Designing an antibody against a sigma-70 family RNA polymerase sigma factor

The target, a sigma-70 family RNA polymerase sigma factor from Bacillaceae, or possibly one domain of it: MEDKKYNSHITFEEIVKQNERRIYYQLHKLNIRDPHQEFYQEGLVAMWNAYETYQPDKGPMATYFNYTIRNRLIDLIRKKGRNRNG

The starting antibody Fv, with its heavy and light chains each numbered sequentially: VH: QVQLVQSGAEVKKPGASVKVSCKASGYTSTHPLLHWVRQAPGQGLEWMGTIMLRGGVTNYAQKFQGRVSMTRDTSTSTVYMELSSLRYEDTAVYYCARIVSRRRLDSSSPSSSFIEYWGQGTLVTVSS VL: QSVLTQPASVSGSPGQSITISCTGTSSDFGKYDSVSWYQQHPGKAPKLMIYEVSKRPSGVSSRFSGSKSGNTASLTISGLQAEDEADYYCFSYGGRGSIVFGGGTKLTVL

Predicted structure:
Amino acid sequence: MEDKKYNSHITFEEIVKQNERRIYYQLHKLNIRDPHQEFYQEGLVAMWNAYETYQPDKGPMATYFNYTIRNRLIDLIRKKGRNRNG
Amino acid sequence: QVQLVQSGAEVKKPGASVKVSCKASGYTSTHPLLHWVRQAPGQGLEWMGTIMLRGGVTNYAQKFQGRVSMTRDTSTSTVYMELSSLRYEDTAVYYCARIVSRRRLDSSSPSSSFIEYWGQGTLVTVSS
Amino acid sequence: QSVLTQPASVSGSPGQSITISCTGTSSDFGKYDSVSWYQQHPGKAPKLMIYEVSKRPSGVSSRFSGSKSGNTASLTISGLQAEDEADYYCFSYGGRGSIVFGGGTKLTVL
């Protein structure tokens, strides 16, 4: 039962395909309305950063990607809240 | 197979803008990273910037900040590069290119990146 | 000025082997192990010849090989042929989606 994971390369495009739903899940969970995809774009940036920085000793990939995405979306919520006048 | 087809050659005056298109086809993935690279006559390759087709996220080379804008239309799988305030030295062939970035997730190996596909190039001539 | 340094030209006779060097800094090469080489004939787009230091794409002749030692990558062409006369560029990933090309080397086949 040799695990193919130990010998696999994965592209960023494949990572997005496998993990894009995490962005949509976080948008729903945080009750974010995203008509211009501003938050979705920030979610992709978070995924790109996570892809470049992930190492197996950081814990499960899913947990790392979820936290990276969520944190970036929350930061954007806070930035837009600070810019409101009313 | 993957193809990158660019718009045709253009002649512009100094101070004008040019917008070059690059239509991607044959992808089995929906999220390619596309780059713009130019080459002045008799000179080497110069990176201008990157756009992610799916989300429109961009990263521009510092030299072109303020003059370059990259956009996309996901419905037609087309990206655009617009260069404004054209000068004579902007005369070049402009290429779009698809980079592959890949890595192992089961080790501490760094990511690797290389250009897999190039568009045919678009000659932009800046002259009076 | 290119971050990656290549000789401006190299030459060789048919049947010989030649090597083109590409030298970068330790922060550029050591951070991303991702050297690739591109062949460009006049009037044409560049073509990928070597990726990930030493790997050949399908359809590229085994006469082309690549290696890297320290901060210097090398492209070697054995059994030199007239059609190998072209410009050759090395490439490295610069991080955050940025990329870096070498200045290019003109190969002349005598």

Every structure here is predicted, and every verdict on binding is computed from those structures rather than measured.

1. What happens when the heavy chain takes alanine in place of Ser29, phenylalanine in place of Arg103 and leucine in place of Arg104? The result is a far poorer predicted binder, with no reliable pose. In the starting design, Arg103 pairs its backbone with target Ile10 and hydrogen-bonds to the backbone of target Tyr51, Glu52 and Tyr54, while Arg104 bonds to the backbone of target Asn7. Hydrophobic side chains cannot donate such bonds, which may explain the drop. The start remains the working design.

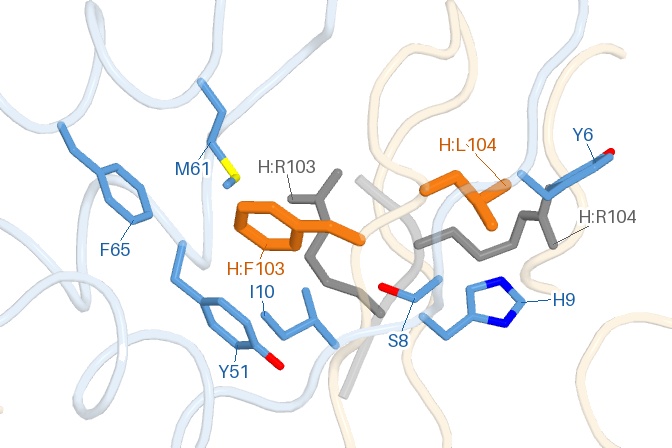
Phenylalanine in place of heavy Arg103 and leucine in place of heavy Arg104 near target His9, Ile10 and Tyr51, with old side chains gray, new ones orange and target residues blue. Dashes in these pictures mark polar contacts in a single prediction; the text follows the consensus of the predictions, so the two can differ.

2. How does the heavy chain fare with aspartate in place of Ser29, leucine in place of Arg98 and serine in place of Arg104? This too is a far poorer predicted binder, and its placement is uncertain. Arg104 ordinarily rests on target His9, Arg98 grazes target Glu13, and Ser29 has no lasting contact. Losing Arg104 is a plausible cause, though both rounds also alter Ser29.

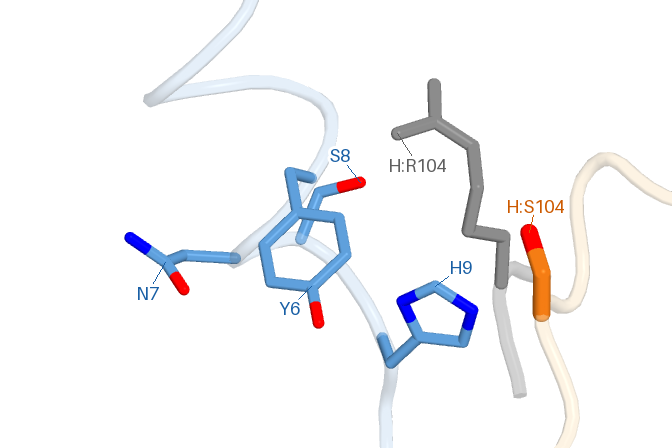
Serine in place of heavy Arg104, beside target Asn7 and His9.

3. What comes of phenylalanine in place of Leu33, tyrosine in place of Arg54 and lysine in place of Arg98, all in the heavy chain? Predicted binding is about unchanged. Phe33 still lies against target Trp48 but lacks leucine's backbone bond to target Glu13. Tyr54 trades arginine's salt bridge with target Glu20 and bond to target Tyr40 for packing on target Leu44, while Lys98 forms a salt bridge with Glu13. Gains may offset losses, and the working design stays.

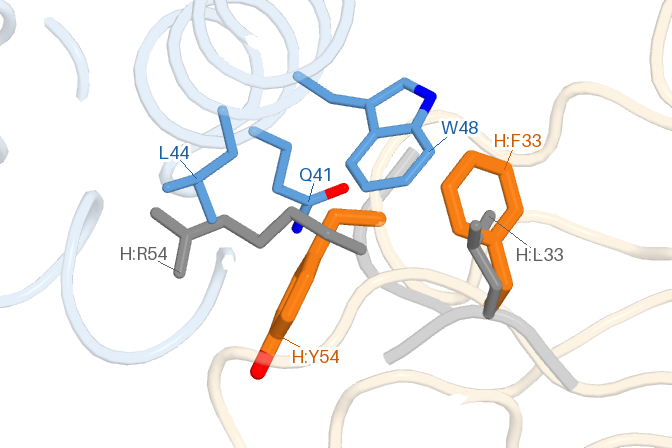
Tyrosine in place of heavy Arg54 and phenylalanine in place of heavy Leu33 near target Gln41, Leu44 and Trp48, with the old binder laid onto the new pose.

4. Suppose we put lysine in place of heavy Arg103, arginine in place of heavy Leu105 and phenylalanine in place of light Tyr93: what follows? We get a poorer predicted binder that finds no settled pose. Lysine keeps the charge but not arginine's broad fan of hydrogen-bond donors. Arg105 brings charge where leucine packs against target Ile10 and Tyr54, and Phe93 lacks the hydroxyl for bonding to target Glu52. Any of these could contribute.

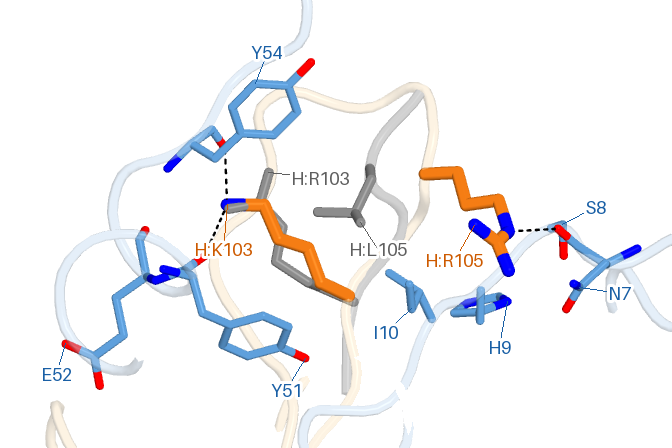
Lysine in place of heavy Arg103 and arginine in place of heavy Leu105, near target Ile10, Tyr51 and Tyr54.

5. What about leucine in place of heavy Arg103 with alanine in place of heavy Leu105? The pair makes a far poorer predicted binder, with no trustworthy model of the complex. Leucine cannot bond to the target's backbone as the arginine side chain does, and alanine offers little to target Ile10 and Tyr54. Neighbouring anchors in CDR-H3, the third heavy-chain binding loop, probably weaken together.

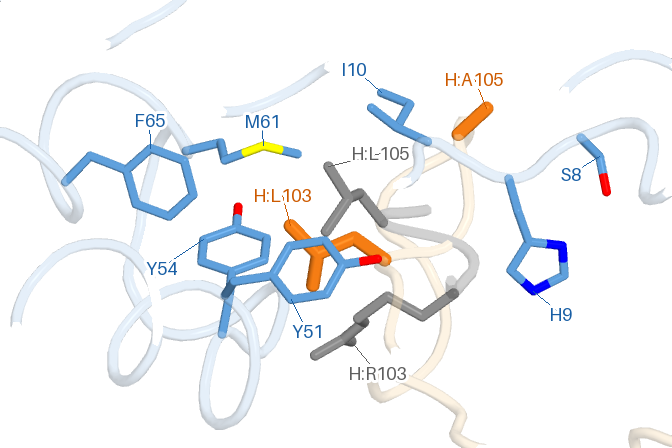
Leucine in place of heavy Arg103 and alanine in place of heavy Leu105, near target Ile10, Tyr51 and Tyr54.

6. Where do serine in place of heavy Gly55 and tyrosine in place of heavy Asp106 lead? They give a poorer predicted binder whose pose is unresolved. Gly55, in CDR-H2, bonds through its backbone to target Gln41, and a side chain might crowd that approach or strain the loop. Asp106 touches target Tyr6 and bonds to the backbone of Asn7, but its share in the outcome is unknown.

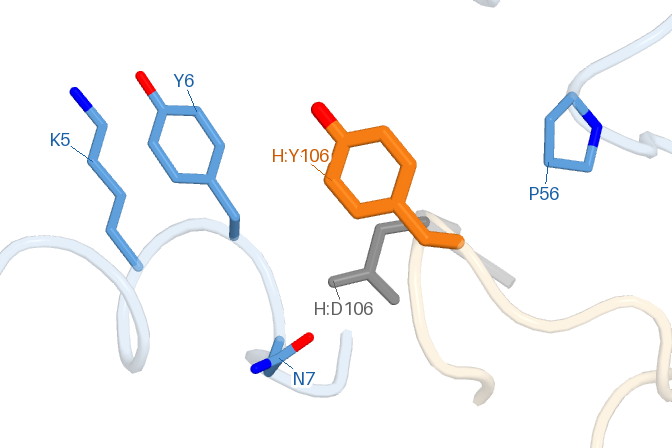
Tyrosine in place of heavy Asp106, near target Tyr6 and Asn7.

7. How does the heavy chain respond to asparagine in place of His31, threonine in place of Pro32 and isoleucine in place of Asp106? It yields neither a better nor a poorer predicted binder. Where histidine only brushes the target, Asn31 packs against Glu13 and Val16 and bonds to the Glu13 backbone. Thr32 stays peripheral. Ile106 loses the bond to target Asn7 but leans on it and Tyr6, so aspartate seems dispensable in this combination. The start is retained.

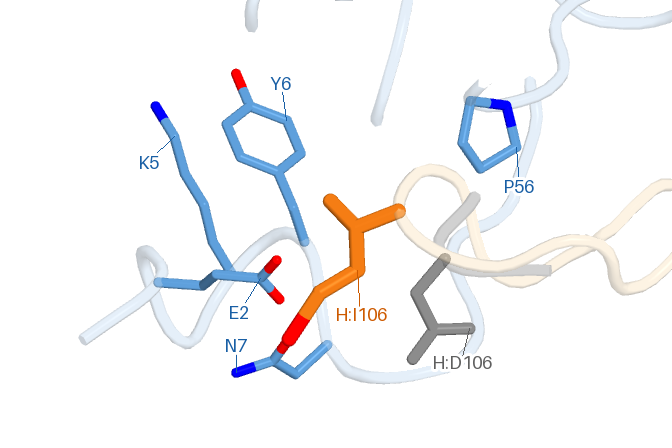
Isoleucine in place of heavy Asp106, beside target Tyr6 and Asn7.

8. What is the effect of tyrosine in place of Leu33, lysine in place of Arg102 and tyrosine in place of Ser108 in the heavy chain? The variant is a poorer predicted binder and cannot be placed reliably. Arg102 lies along target His9 and Thr11, a fit lysine may not reproduce. Leu33 meets target Trp48, where phenylalanine was tolerated but an added hydroxyl might not be. Ser108 only skims target Gln55.

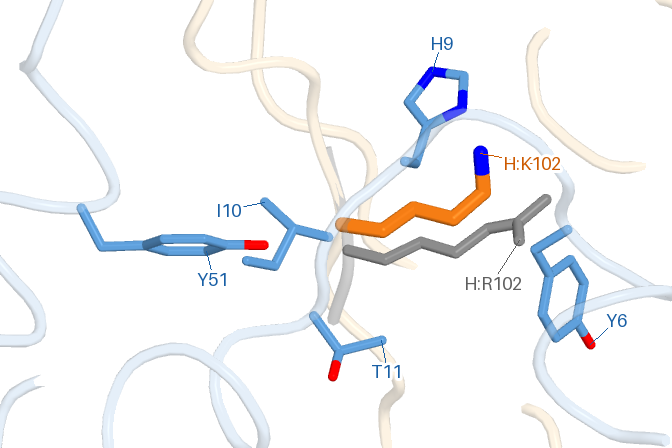
Lysine in place of heavy Arg102, near target His9, Thr11 and Tyr51.

9. What if serine stands in place of each of heavy Arg54, Val57 and Val100? A poorer predicted binder emerges, again without a dependable pose. Serine is too short to copy arginine's reach to target Glu20 and Tyr40, and too polar to mimic Val57 against target Gln41 and Val45. Val100 hardly meets target Thr11. Since round 3 tolerates losing the Glu20 salt bridge, reduced packing may matter more.

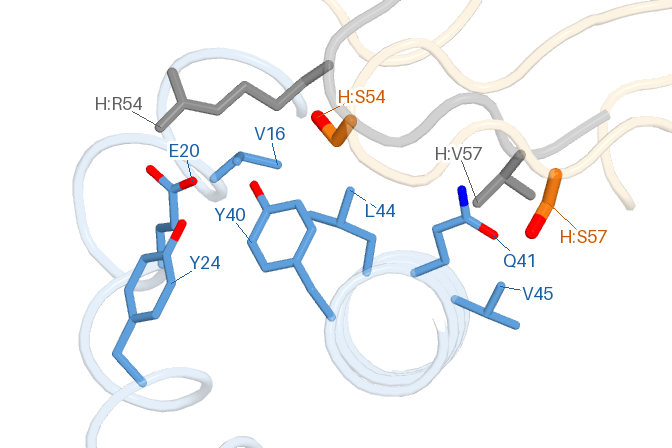
Serine in place of heavy Arg54 and Val57 near target Glu20, Tyr40, Gln41 and Val45, with the variant laid onto the earlier design's pose.

10. How do glycine in place of Arg103, lysine in place of Asp106 and glutamine in place of Ser107 affect the heavy chain? This round produces a far poorer predicted binder with no clear placement. Glycine removes the side chain that lies against target Tyr51 and may loosen the loop. Lys106 reverses a charge beside target Tyr6 and Asn7, while Ser107 only grazes target Gln55 and Pro56. Arg103 is again a likely factor.

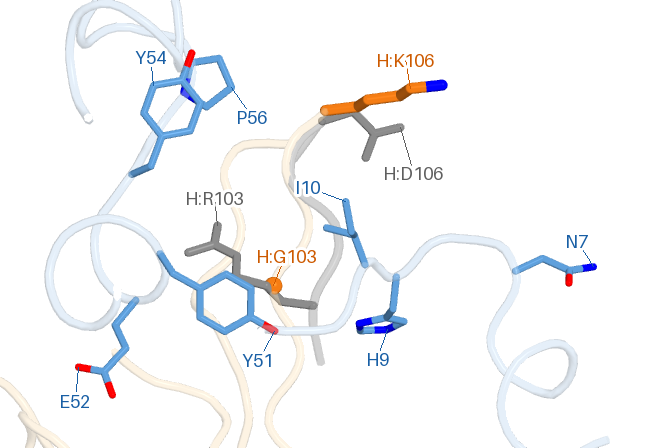
Glycine in place of heavy Arg103 and lysine in place of heavy Asp106, near target Asn7, Ile10 and Tyr51.

11. What results from isoleucine in place of heavy Gly55, glutamine in place of heavy Arg102 and glutamate in place of light Tyr32? The combination is a poorer predicted binder, its pose uncertain. As in rounds 6 and 8, the close approach of Gly55 to target Gln41 or the fit of Arg102 along target His9 and Thr11 may suffer. Light Tyr32 has no persistent contact here to explain the loss.

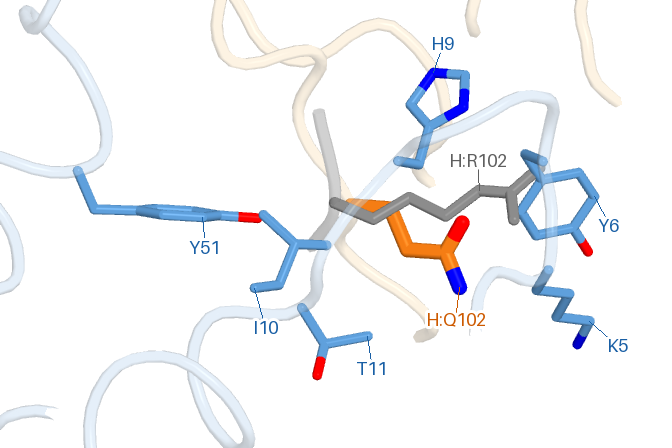
Glutamine in place of heavy Arg102, near target His9 and Thr11.

12. Does alanine in place of heavy Leu33, with phenylalanine in place of heavy Leu105, change the prediction? Yes, this is a poorer predicted binder, and no convincing pose appears. Alanine would cover less of target Trp48 than leucine does. Phenylalanine is hydrophobic, but its rigid ring may not suit leucine's niche by target Ile10 and Tyr54. The start is still the working design.

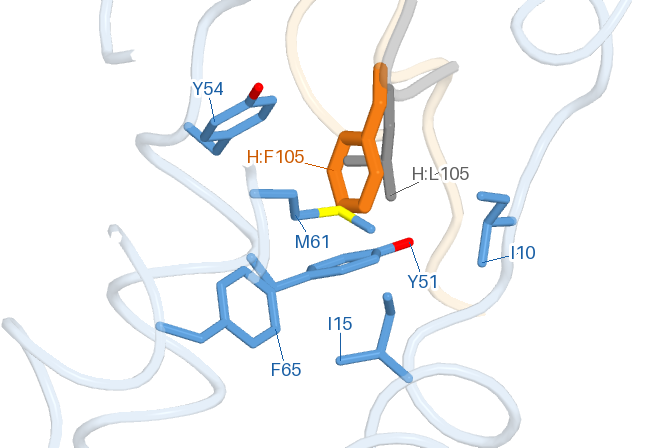
Phenylalanine in place of heavy Leu105, near target Ile10, Tyr54 and Met61.

13. What do phenylalanine in place of heavy Ser108 and proline in place of heavy Ser111 bring? Together they make a better predicted binder, which becomes the working design. Phe108 spreads over target Gln55, Pro56 and Asp57, where serine just skims Gln55. Pro111 turns a position without steady contact into packing against target Tyr51 and Glu52, and may also stiffen the loop. Heavy Leu105 now reaches target Met61, although heavy Arg103 loses its bond to the Glu52 backbone.

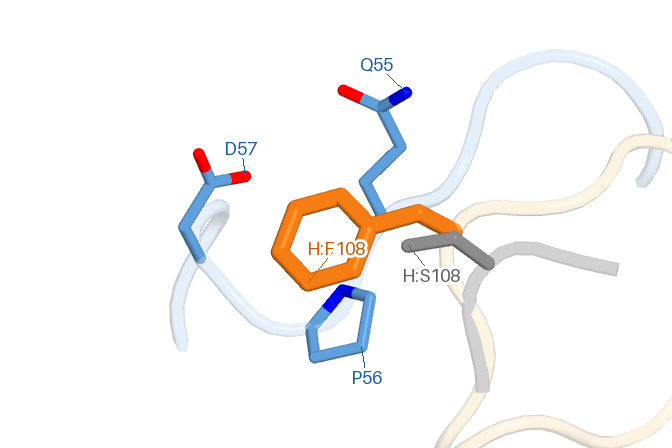
Phenylalanine in place of heavy Ser108, beside target Gln55, Pro56 and Asp57.

14. What follows from tyrosine in place of His31, alanine in place of Pro32 and serine in place of Phe108 in the heavy chain? The outcome is a better predicted binder, and all three substitutions are carried forward. His31 by now lies against target Glu13, Val16 and Lys17; the longer tyrosine keeps that packing and adds a hydrogen bond to target Glu20, a plausible source of the gain. Ala32 remains marginal, and heavy Arg102 loses its backbone bond to target Tyr51. Restoring Ser108 gives up the ring's packing, suggesting that Pro111 may be the more useful half of round 13.

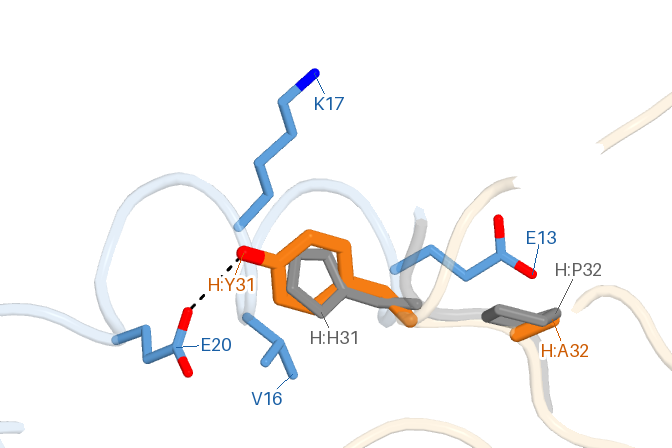
Tyrosine in place of heavy His31 and alanine in place of heavy Pro32, near target Glu13, Val16, Lys17 and Glu20.

15. What should we expect from leucine in place of heavy Ile99, valine in place of heavy Ser107 and leucine in place of light Gly94? This is a better predicted binder and the new working design. The contacts do not explain why: positions 99 and 94 have no lasting hold on the target before or after, and Val107, like serine, only brushes target Pro56. An effect on loop shape is possible.

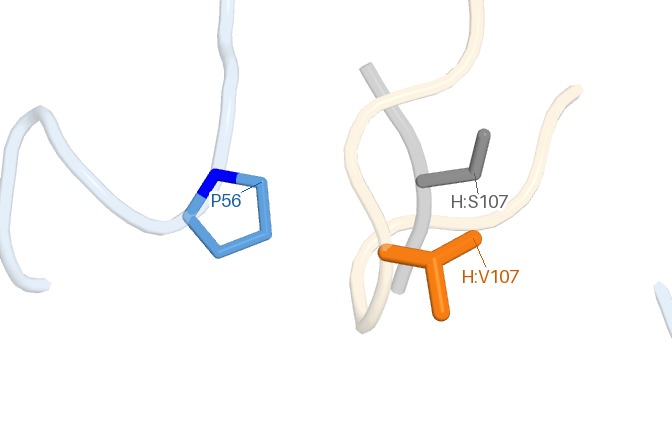
Valine in place of heavy Ser107, near target Pro56.

16. How does the heavy chain do with serine in place of Val57, leucine in place of Asp106 and methionine in place of Val107? It gives a poorer predicted binder, so none is kept. Met107 gains packing on target Ile15, Tyr54 and Met61, and position 106 still just grazes target Pro56. Ser57, however, exchanges valine's packing against target Gln41, Leu44, Val45 and Trp48 for a bond to the Gln41 backbone. As in round 9, this largely hydrophobic patch seems to prefer a nonpolar partner.

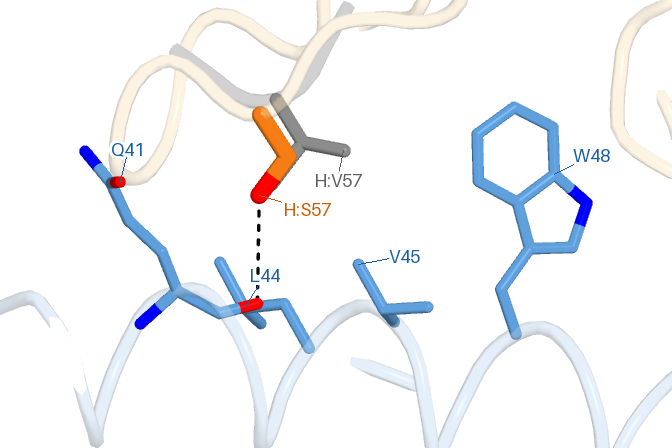
Serine in place of heavy Val57, beside target Gln41, Leu44, Val45 and Trp48.

17. What happens with isoleucine in place of Tyr27, serine in place of Arg103 and asparagine in place of Pro111 in the heavy chain? The design becomes a poorer predicted binder and is set aside. Ser103 keeps the backbone pairing with target Ile10 but loses arginine's hold on target Tyr51 and Tyr54, suggesting that the side chain itself matters. Asn111 bonds to the Tyr51 backbone but no longer rests on target Glu52. Position 27 stays out of contact, and light Arg96 loses its bond to target Asn49.

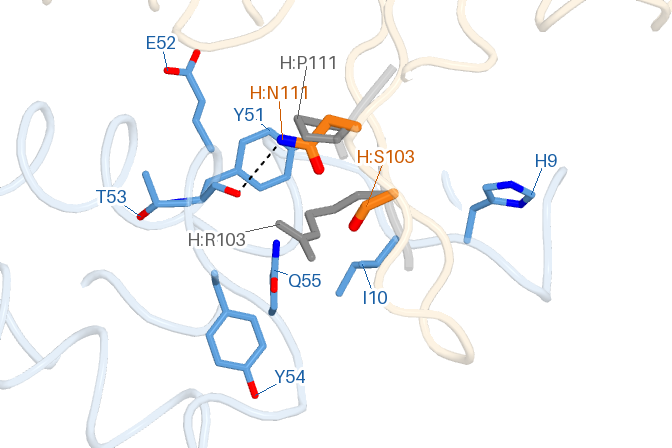
Serine in place of heavy Arg103 and asparagine in place of heavy Pro111, near target Ile10, Tyr51, Glu52 and Tyr54.

18. What do we get from valine in place of heavy Thr50, lysine in place of heavy Arg54 and phenylalanine in place of light Tyr93? It is an equivalent predicted binder, and the working design stands. Val50 packs more closely on target Trp48, and Lys54 keeps the salt bridge with target Glu20 without the bond to Tyr40. Phe93 still touches target Glu52, but neither it nor light Tyr32 now bonds to it. Those bonds appear expendable, or else the added packing compensates.

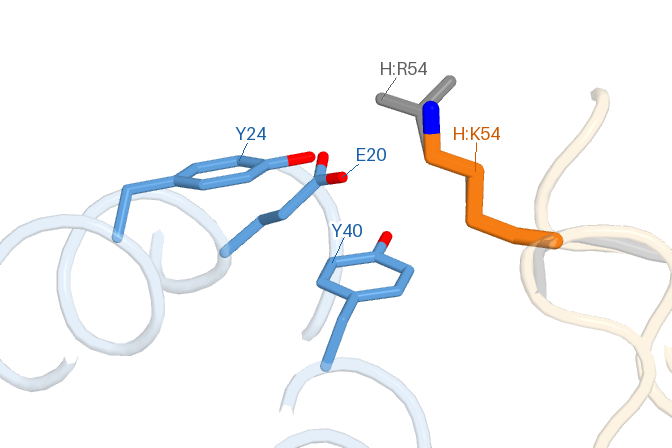
Lysine in place of heavy Arg54, near target Glu20, Tyr24 and Tyr40.

The best design overall comes from round 15 and is a far better predicted binder than the start, with a confidently modelled interface. It carries heavy Tyr31, Ala32, Leu99, Val107 and Pro111, and light Leu94.

Its sequence is: VH: QVQLVQSGAEVKKPGASVKVSCKASGYTSTYALLHWVRQAPGQGLEWMGTIMLRGGVTNYAQKFQGRVSMTRDTSTSTVYMELSSLRYEDTAVYYCARLVSRRRLDVSSPPSSFIEYWGQGTLVTVSS VL: QSVLTQPASVSGSPGQSITISCTGTSSDFGKYDSVSWYQQHPGKAPKLMIYEVSKRPSGVSSRFSGSKSGNTASLTISGLQAEDEADYYCFSYLGRGSIVFGGGTKLTVL

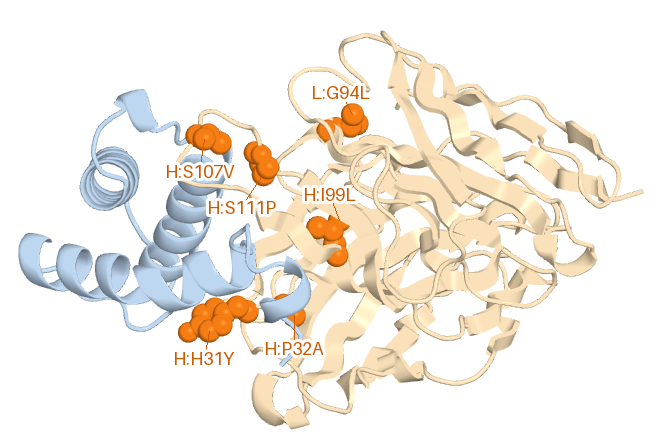
The whole final complex, with the target pale blue, the binder pale orange and side chains that differ from the start as orange spheres.

What does this target want? The predictions favor a CDR-H3 whose backbone pairs with target Ile10 and Phe12, through heavy Arg103 and Ser101. They favor arginine at heavy 103 to hold target Tyr51 and Tyr54, arginines at heavy 102 and 104 along target His9, leucine at heavy 105 against target Ile10 and Met61, and proline at heavy 111 against target Tyr51 and Glu52.

The target patch formed by Phe12, Leu44, Val45 and Trp48 suits nonpolar side chains such as heavy Leu33, Met52 and Val57, with heavy Gly55 close to target Gln41. Around it, the favored design answers acidic residues with hydrogen-bond donors and positive charge: heavy Tyr31 and Arg54 at Glu20, heavy Arg98 at Glu13, and light Tyr32, Tyr93 and Arg96 around Glu52. Several of these outer positions tolerate substitution.

The predictions argue against replacing heavy Arg102, Arg103, Arg104 or Leu105, adding a side chain at heavy 55, or putting serine at heavy 57. Because every round combines substitutions, these preferences remain inferences, best supported where a pattern repeats, as it does for heavy Arg103.